Side-chain changes in a minibinder designed against an MmcB-related protein

The target was the DNA repair protein MmcB-related protein from Hyphomicrobiales, or possibly one domain of it.

Target sequence: MTASNQQDGLAAADIALEDGRQSPAALAIQRGVTRLLAQINIACLPEIVLPNHRRADLMALTDKGEIWIIEIKSGLADFQADDKWPEYLPYCDRFYFAVAPDFPSDVLPTTAGLIFADNYGAEIMRDNQQDKLPAARRQLLLRRMARIGGFRWSRLMEKTR

Starting binder sequence: MITKEEVVQKAADAFRRRFKKLVKEGKKYTEEEIEELALKAAEEAMEEVKEEGEGKGGIDASDEELEEIKQKLYRAARRAMKRSLLKD

Structure prediction before any mutation:
Amino acid sequence: MTASNQQDGLAAADIALEDGRQSPAALAIQRGVTRLLAQINIACLPEIVLPNHRRADLMALTDKGEIWIIEIKSGLADFQADDKWPEYLPYCDRFYFAVAPDFPSDVLPTTAGLIFADNYGAEIMRDNQQDKLPAARRQLLLRRMARIGGFRWSRLMEKTR
Amino acid sequence: MITKEEVVQKAADAFRRRFKKLVKEGKKYTEEEIEELALKAAEEAMEEVKEEGEGKGGIDASDEELEEIKQKLYRAARRAMKRSLLKD
């Protein structure tokens, strides 16, 4: 077990992945998006806690340093219950909603990107561009992603011994 | 006037309605049939949006942009249909 005693704001709960809050539909979308991103050379991590304490469903990192946030909506009630999605916008260069083919897409804001996804893959239906991240915030987010990713890898390696 | 961004959302909704009907009917298809069905669904969804645009002063997107959206929709449709409607 790796103890985290860092001044960068990472708690043990920020690293953990086992909470069971994702529905099967949401997990299928996450898998499809992750597969798409891998195919186009974009890395991602699930369940990233941001400095404002919101938890992004997926946070992606391109080979050019762009940071994407992808919020998964598995149903209409899921979207309607979360009116705080704009709080993610200051922490990404691009923002997308990812939904299944049977999602009522007309409720989604047209100012966000859109990804159609299923368990096997995804398609970016509409791109998005937010204001460019300030350099200091980009460095903070990259460090946070790297550290969370590293700790999660270490915990996985201990479990597979 | 329908914006390019709105075209995507409207076409997705038109596809969604068609896809839900197919899933509810429960019929399974071969891979070749799915290719034809996905393309037809994408074409019909785009035509529905174009017809709506005629009543709203047009669509603020080029023919090339509309074709790109159709192709993205076709690829998404094909994948979704293979998952839900493919014969074993």
């Amino acid at each position: 077990m790796t103890a985290s005693n860092q001044q960068d704001g990472l708690a043990a709960a920020d690293i953990a992945l086992e909470d069971g809050r994702q529905s099967p539909a949401a997990l299928a979308i996450q898998r499809g998006v992750t597969r798409l991103l891998a195919q186009i050379n974009i890395a991602c991590l699930p369940e990233i806690v941001l400095p404002n304490h919101r938890r992004a469903d997926l946070m992606a990192l391109t080979d050019k340093g762009e940071i994407w946030i992808i919020e998964i909506k598995s149903g209409l009630a899921d979207f309607q219950a979360d009116d705080k999605w704009p709080e993610y916008l200051p922490y990404c260069d691009r923002f997308y909603f990812a939904v299944a083919p049977d999602f009522p897409s007309d409720v989604l804001p047209t100012t966000a990107g859109l990804i159609f996804a299923d368990n096997y893959g995804a398609e970016i239906m509409r791109d998005n561009q937010q204001d460019k991240l300030p350099a200091a915030r980009r460095q903070l987010l990259l460090r946070r992603m790297a550290r969370i990713g590293g700790f999660r890898w270490s915990r996985l390696m201990e479990k597979t011994r | 006037m329908i914006t390019k961004e709105e075209v995507v959302q409207k076409a997705a909704d038109a596809f969604r309605r068609r896809f839900k009907k197919l899933v509810k009917e429960g019929k399974k298809y071969t891979e070749e049939e799915i290719e034809e069905l996905a393309l037809k669904a994408a074409e019909e969804a785009m035509e529905e949006v174009k017809e709506e645009g005629e009543g709203k002063g047009g669509i603020d997107a080029s023919d090339e942009e509309l074709e790109e959206i159709k192709q993205k929709l076709y690829r998404a449709a094909r994948r979704a249909m293979k998952r839900s409607l493919l014969k074993d």

Binding was never measured, and all structures and effects described here came from computational prediction.

The first variant had glutamate in place of Val8 and asparagine in place of Lys72. According to the prediction, it bound far worse than its parent, the starting design. Val8, in the binder's first helix, had rested against the target's Met125 and Arg126. Lys72, in the third helix, had lain along the target's Glu123 and Met125 and hydrogen-bonded to the backbone of Ile124. The variant could not be placed on the target reliably. A charge beside Met125 and a side chain too short to reach Ile124 were both plausible causes.

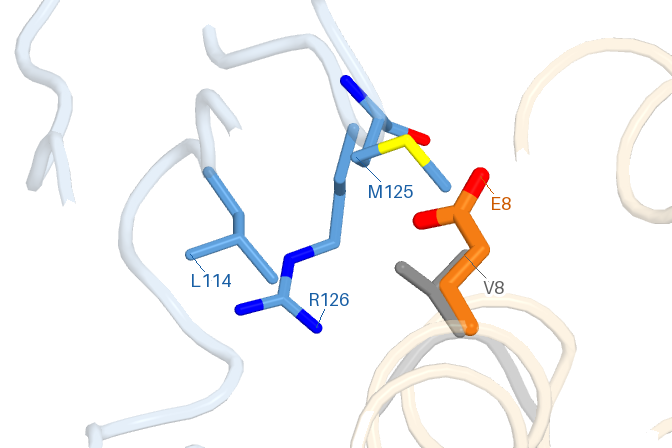
Glutamate in place of Val8, overlaid on the parent's pose near target Leu114, Met125 and Arg126, with the old side chain gray, the new one orange and the target's residues blue. Here and below, any dashes link polar atoms that lie close in one sampled model; the text counts only contacts that most of the models share.

With valine in place of Ala76, in the third helix, predicted affinity rose above that of the parent. Alanine had touched only the target's Phe116, whereas valine also reached Pro101 and Glu123. Its branched side chain probably filled a largely nonpolar space that a methyl group had left partly empty. This variant became the parent.

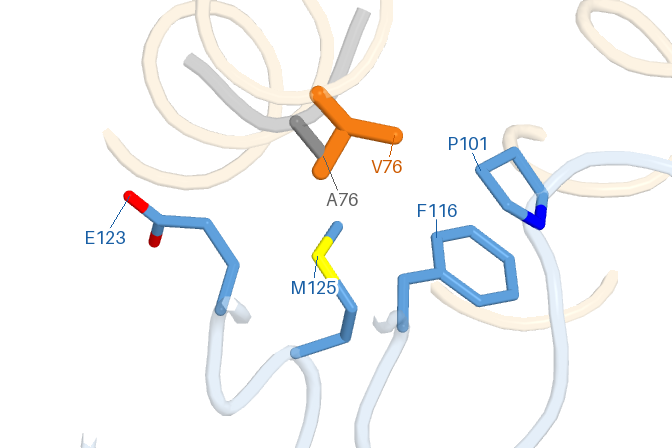
Valine in place of Ala76, with target Pro101, Phe116, Glu123 and Met125.

Arginine in place of Gln9, in the first helix, shifted predicted binding very unfavorably. Glutamine had hydrogen-bonded to the target's backbone at Ser105, Asp106 and Leu108. Arginine lay against Asp106 and Thr110 but made none of those bonds. The site seemed to need a polar group at the right distance from the backbone, and a long cation was no substitute, even beside an aspartate.

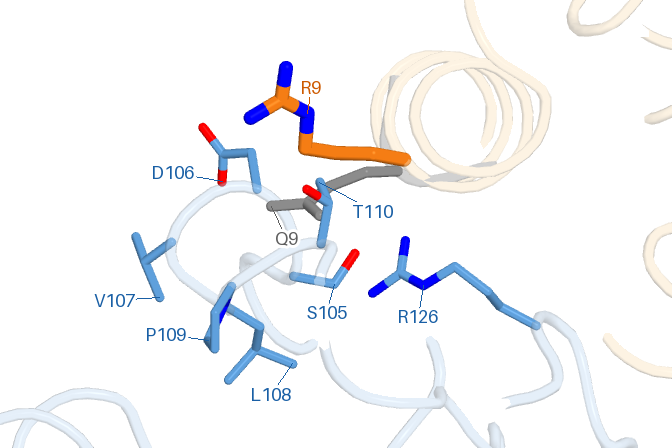
Arginine in place of Gln9, with target Ser105 through Thr110 and Arg126.

In the presence of tyrosine in place of Gln9 and alanine in place of Arg16, modelled binding appeared greatly diminished. Tyrosine spread across the target from Ser105 to Leu114 and Arg126 and hydrogen-bonded to the backbone of Pro109 and Ala112, but gave up glutamine's bonds. Further along the first helix, Arg16 had covered the target's Asp102, Phe103 and Pro104, while alanine reached only Asp102. The binder's Lys20 and Arg83 picked up contacts with Asp102 and Asp118, respectively. The added contacts evidently did not make up for those lost, although the cost could not be assigned to either mutation.

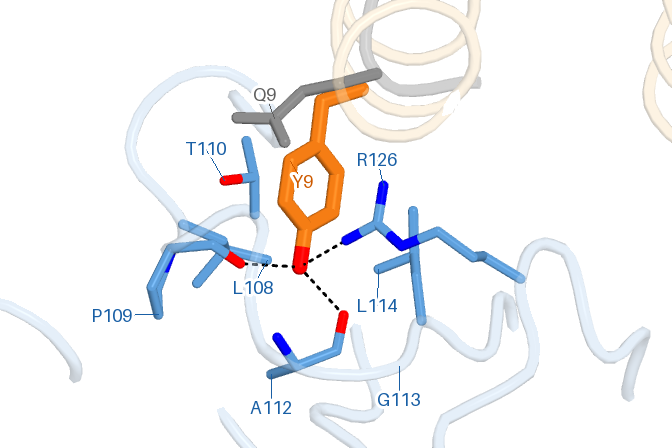
Tyrosine in place of Gln9, with target residues including Leu108, Pro109, Thr110, Ala112, Leu114 and Arg126.

Carrying tyrosine in place of Arg16, the binder was expected to attach much less firmly. Tyrosine kept contact with the target's Asp102 but not with Phe103 or Pro104, and the binder's Arg79 came away from Asp118. Arginine's flexible, positively charged chain probably followed this acidic loop in a way that a rigid, neutral ring could not.

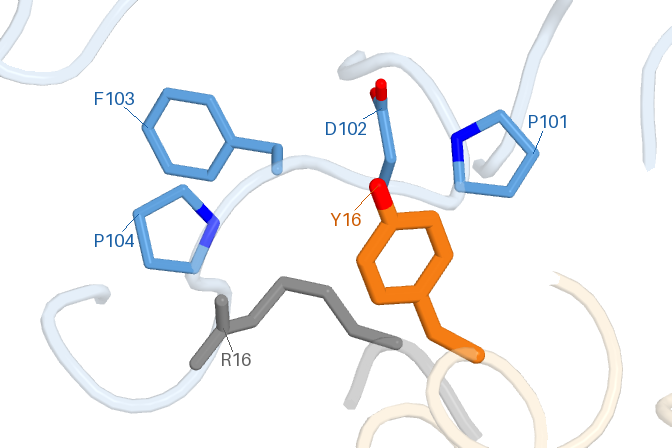
Tyrosine in place of Arg16, with target Pro101, Asp102, Phe103 and Pro104.

The next variant had phenylalanine in place of Arg79 and arginine in place of Ala80, both in the third helix. It was predicted to bind far worse than the parent. Arg79 had formed a salt bridge with the target's Asp118 and lain against Tyr120 and Gly121, while Ala80 had only grazed Pro101 and Asp118. No dependable binding arrangement emerged. Phenylalanine may have deprived Asp118 of a polar partner, or arginine may have been too bulky for position 80.

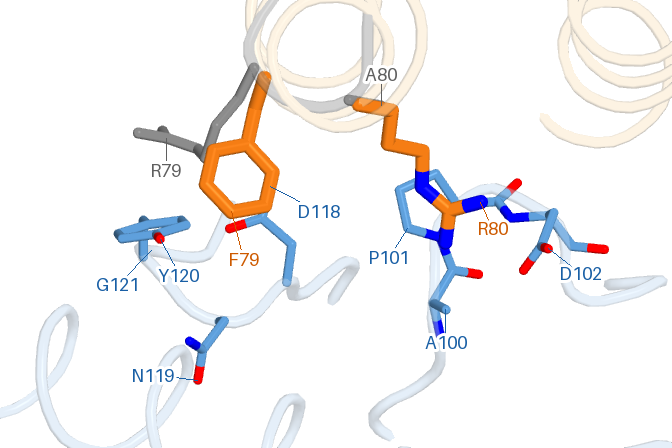
Phenylalanine in place of Arg79 and arginine in place of Ala80, overlaid on the parent's pose near target Pro101, Asp118, Tyr120 and Gly121.

With alanine in place of Val76 and tyrosine in place of Ser84, predicted affinity sank below that of the parent. Alanine touched the target's Phe116 and Glu123 but no longer Pro101. Neither residue at position 84, further along the third helix, made lasting contact with the target. The return to alanine was therefore the likelier cause, consistent with the earlier gain from valine alone.

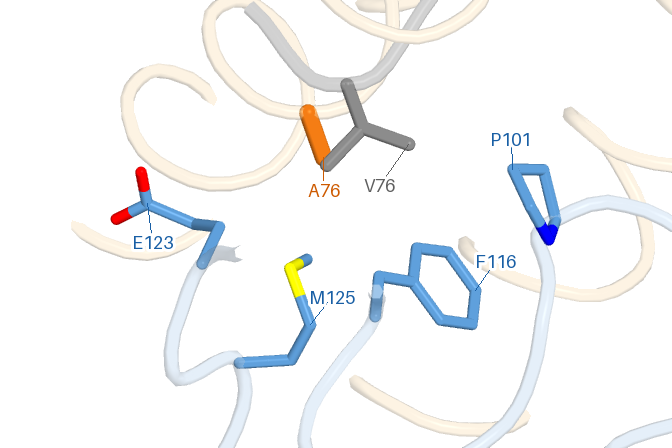
Alanine in place of Val76, with target Pro101, Phe116, Glu123 and Met125.

Methionine in place of Val76 moved computed binding in an unfavorable direction. It still met the target's Pro101 and Phe116 but missed Glu123, and the salt bridge from the binder's Arg79 to Asp118 disappeared. With both alanine and methionine falling short of valine, the site appeared to select for a compact, branched shape as well as nonpolar character.

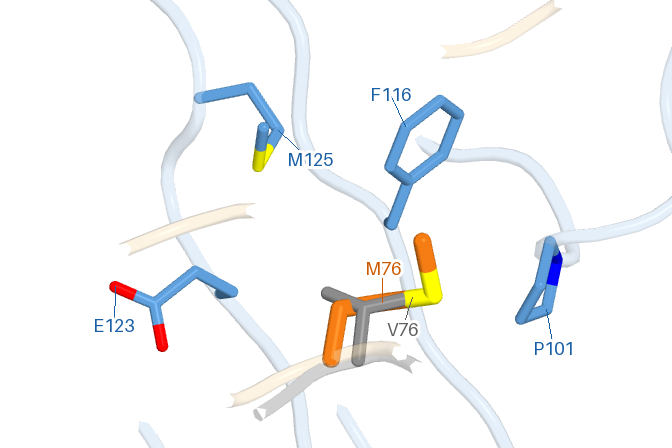
Methionine in place of Val76, with target Pro101, Phe116, Glu123 and Met125.

When tyrosine in place of Ile69 was combined with aspartate in place of Arg79, predicted binding appeared severely weakened. Ile69, in the third helix, had only brushed the target's Met125, whereas Arg79 had paired with Asp118. The position of the variant on the target was too uncertain to read contacts from. Aspartate would have set one negative charge against another at Asp118, a likely penalty, though the bulky tyrosine may have contributed.

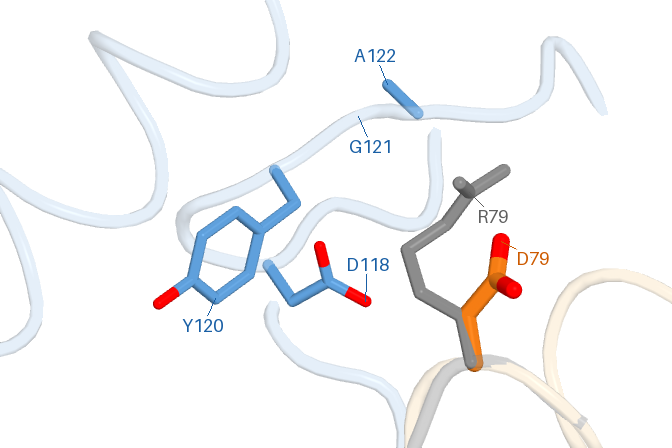
Aspartate in place of Arg79, overlaid on the parent's pose near target Asp118, Tyr120, Gly121 and Ala122.

Carrying asparagine in place of Gln9 and serine in place of Asp13, the binder was predicted to attach more firmly. The shorter amide kept the hydrogen bonds to the target's backbone at Ser105 and Leu108, lost the one at Asp106, and bonded to Arg126, as glutamine had in the starting design. One helical turn away, Asp13 had sat close to the like charge of the target's Asp106, which serine only lightly touched. The binder's Arg16 gained a hydrogen bond to the backbone of Asp102 while losing contact with Phe103. Relief of repulsion, with an amide retained at position 9, offered a reasonable explanation, but neither mutation was tested alone. Both were carried forward in the new parent.

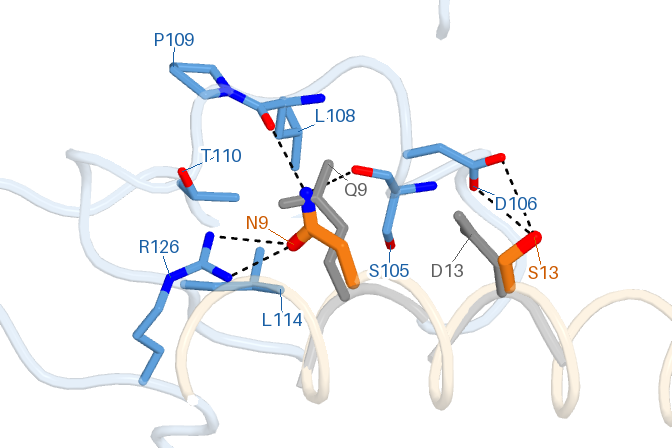
Asparagine in place of Gln9 and serine in place of Asp13, with target residues including Ser105, Asp106, Leu108 and Arg126.

A variant with aspartate in place of Val8 and serine in place of Lys72 bound far worse than the parent, according to the prediction. Like the first variant, it found no trustworthy placement. It again put an acid where valine had met the target's Met125 and Arg126, and shortened the side chain that had run along Glu123 to Met125 and bonded to the Ile124 backbone. Either mutation could have undermined the hold on this strand.

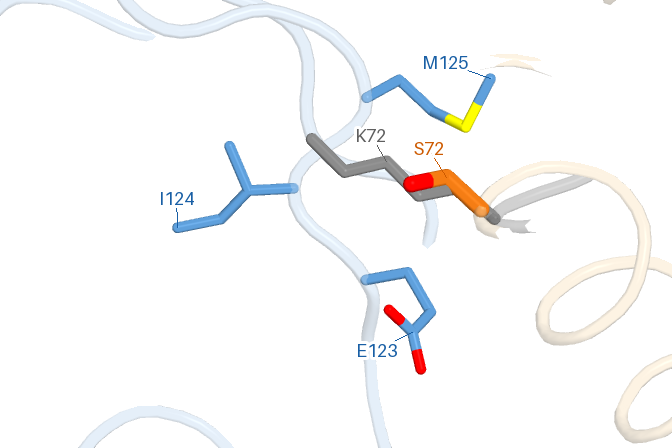
Serine in place of Lys72, with target Glu123, Ile124 and Met125.

With serine in place of Gly55, assigned to the binder's second helix, predicted affinity stayed about level, and the parent was retained. Neither residue had persistent contact with the target. A salt bridge between the binder's Arg83 and the target's Asp118 vanished without evident cost, suggesting that it contributed little.

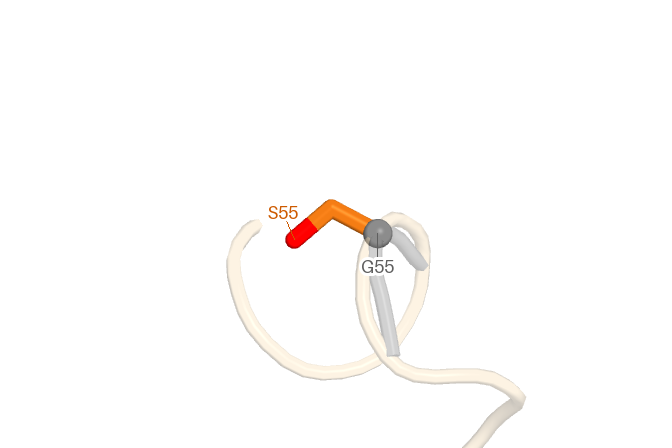
Serine in place of Gly55, with no target residue near enough to be drawn.

Leucine in place of Val8 shifted modelled binding sharply for the worse. Leucine met the same target residues, Met125 and Arg126, but its neighbors changed partners. The binder's Glu5 lost its backbone hydrogen bond and packing with Arg126 and touched Thr110 instead, and Asn9 lost its bond to the Ser105 backbone. The binder's Arg79 and Arg83 gained contact with Tyr120, without offsetting the loss. The larger side chain probably pushed the first helix out of its preferred position.

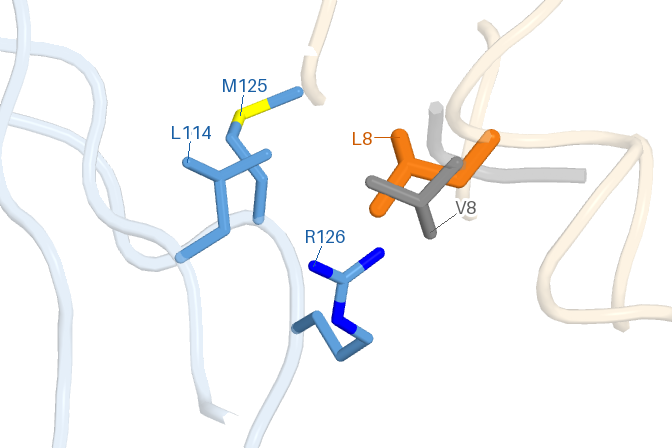
Leucine in place of Val8, with target Leu114, Met125 and Arg126.

In the presence of glutamate in place of Lys72, computed binding appeared much diminished. The binder adopted a different pose, in which glutamate made no sustained contact with the target. Lysine had lain beside the target's acidic Glu123 and donated a hydrogen bond to the Ile124 backbone. Glutamate could not donate that bond and would be expected to repel Glu123. This single mutation suggested that removing the lysine had also mattered in the two earlier double variants.

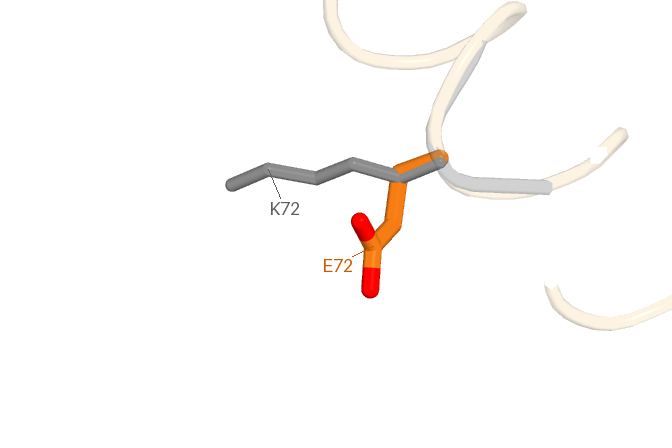
Glutamate in place of Lys72, with the parent overlaid on the variant's pose and no target residue near enough to be drawn.

Carrying lysine in place of Phe19, in the first helix, the binder was expected to attach about as firmly as before, and the parent was kept. Phenylalanine had leaned on the target's Asp102, and lysine formed a salt bridge with it. Meanwhile the binder's Arg16 lost its hydrogen bond to the Asp102 backbone, and Arg75 replaced Lys72 in packing against Glu123. The new charge pair seemed to trade one interaction for another.

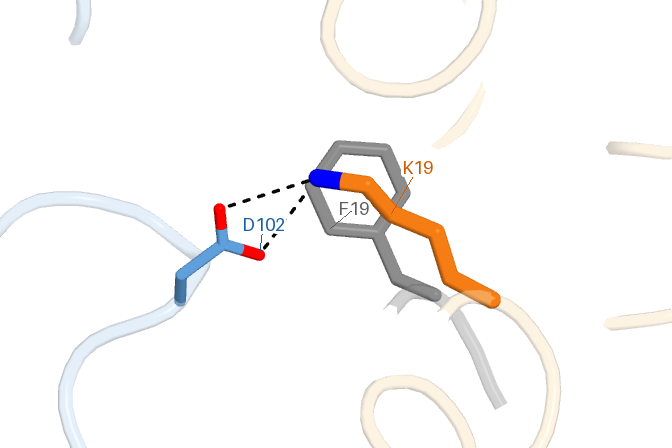
Lysine in place of Phe19, with target Asp102.

The variant with methionine in place of Val8 was predicted to bind far worse than the parent. Methionine touched the target's Met125 but lost Arg126, while the binder's Glu5 and Val76 gained contact with Thr110 and Met125, respectively. These modest changes did not fully explain so large a drop. Together with the leucine result, however, it suggested that position 8 had little room for anything longer than valine.

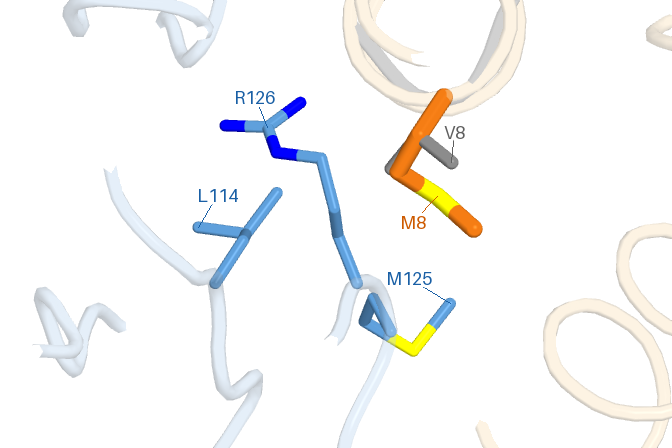
Methionine in place of Val8, with target Leu114, Met125 and Arg126.

With histidine in place of Arg79 and serine in place of Ala80, predicted affinity remained roughly level, and the parent again stood. Histidine exchanged the salt bridge to the target's Asp118 for a hydrogen bond and lost Gly121, while serine touched Pro101 more lightly than alanine had. The binder's Arg83 gave up its salt bridge to Asp118 and met Tyr120, and Glu5 and Asn9 gained contact with Thr110 and Ser105, respectively. Unlike the variants with phenylalanine or aspartate at position 79, this one kept a polar partner for Asp118 and added no bulky residue nearby, which may explain why it was tolerated.

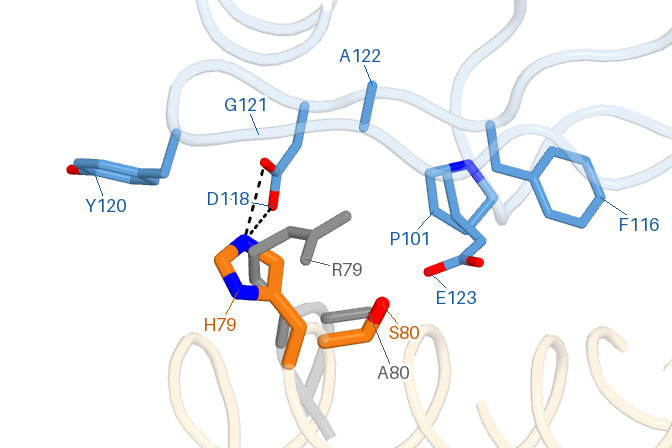
Histidine in place of Arg79 and serine in place of Ala80, with target residues including Pro101, Asp118, Tyr120 and Gly121.

Glycine in place of Ala12, in the first helix, shifted predicted binding favorably. Alanine had packed against the target's Phe116, whereas glycine only skimmed Phe116 and Ser105. The gains appeared nearby: the binder's Asn9 packed against Ser105 and hydrogen-bonded to it through its own backbone, and Glu5 reached Thr110. Although glycine usually destabilizes a helix, removing the methyl group probably let this one settle closer to the target. The mutation was kept.

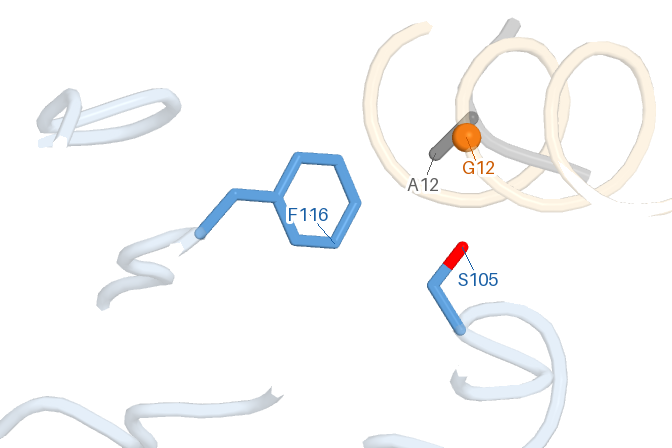
Glycine in place of Ala12, with target Ser105 and Phe116.

This variant was the best design overall. It differed from the start by Asn9, Gly12, Ser13 and Val76, was predicted to bind far better, and had a confidently modelled interface.

Final binder sequence: MITKEEVVNKAGSAFRRRFKKLVKEGKKYTEEEIEELALKAAEEAMEEVKEEGEGKGGIDASDEELEEIKQKLYRVARRAMKRSLLKD

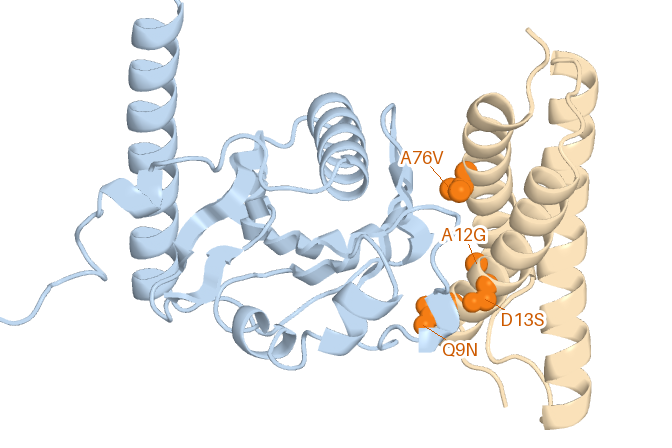
The whole final complex, with the target pale blue, the binder pale orange and the side chains that differ from the start as orange spheres.

Overall, the predictions favored a binder whose first and third helices fitted closely against the target. On the first helix, they favored valine at position 8 against the target's Met125 and Arg126, an amide at 9 to bond with the backbone at Ser105 and Leu108, and glycine at 12 near Phe116. Neutral serine at 13, beside the target's Asp106, was favored in combination with Asn9, and arginine suited position 16 along the loop from Asp102 to Pro104. On the third helix, they favored lysine at 72 to reach the target's Ile124 backbone, valine at 76 between Pro101, Phe116 and Glu123, and a partner for Asp118 at 79, either arginine or histidine, with a small residue at 80. Positions 19 and 55 tolerated the substitutions tried. The predictions argued against longer side chains at 8, 9 and 76, a ring at 16, and acidic residues facing the target's Asp106, Asp118 or Glu123, although only the last of these charge clashes was tested in isolation.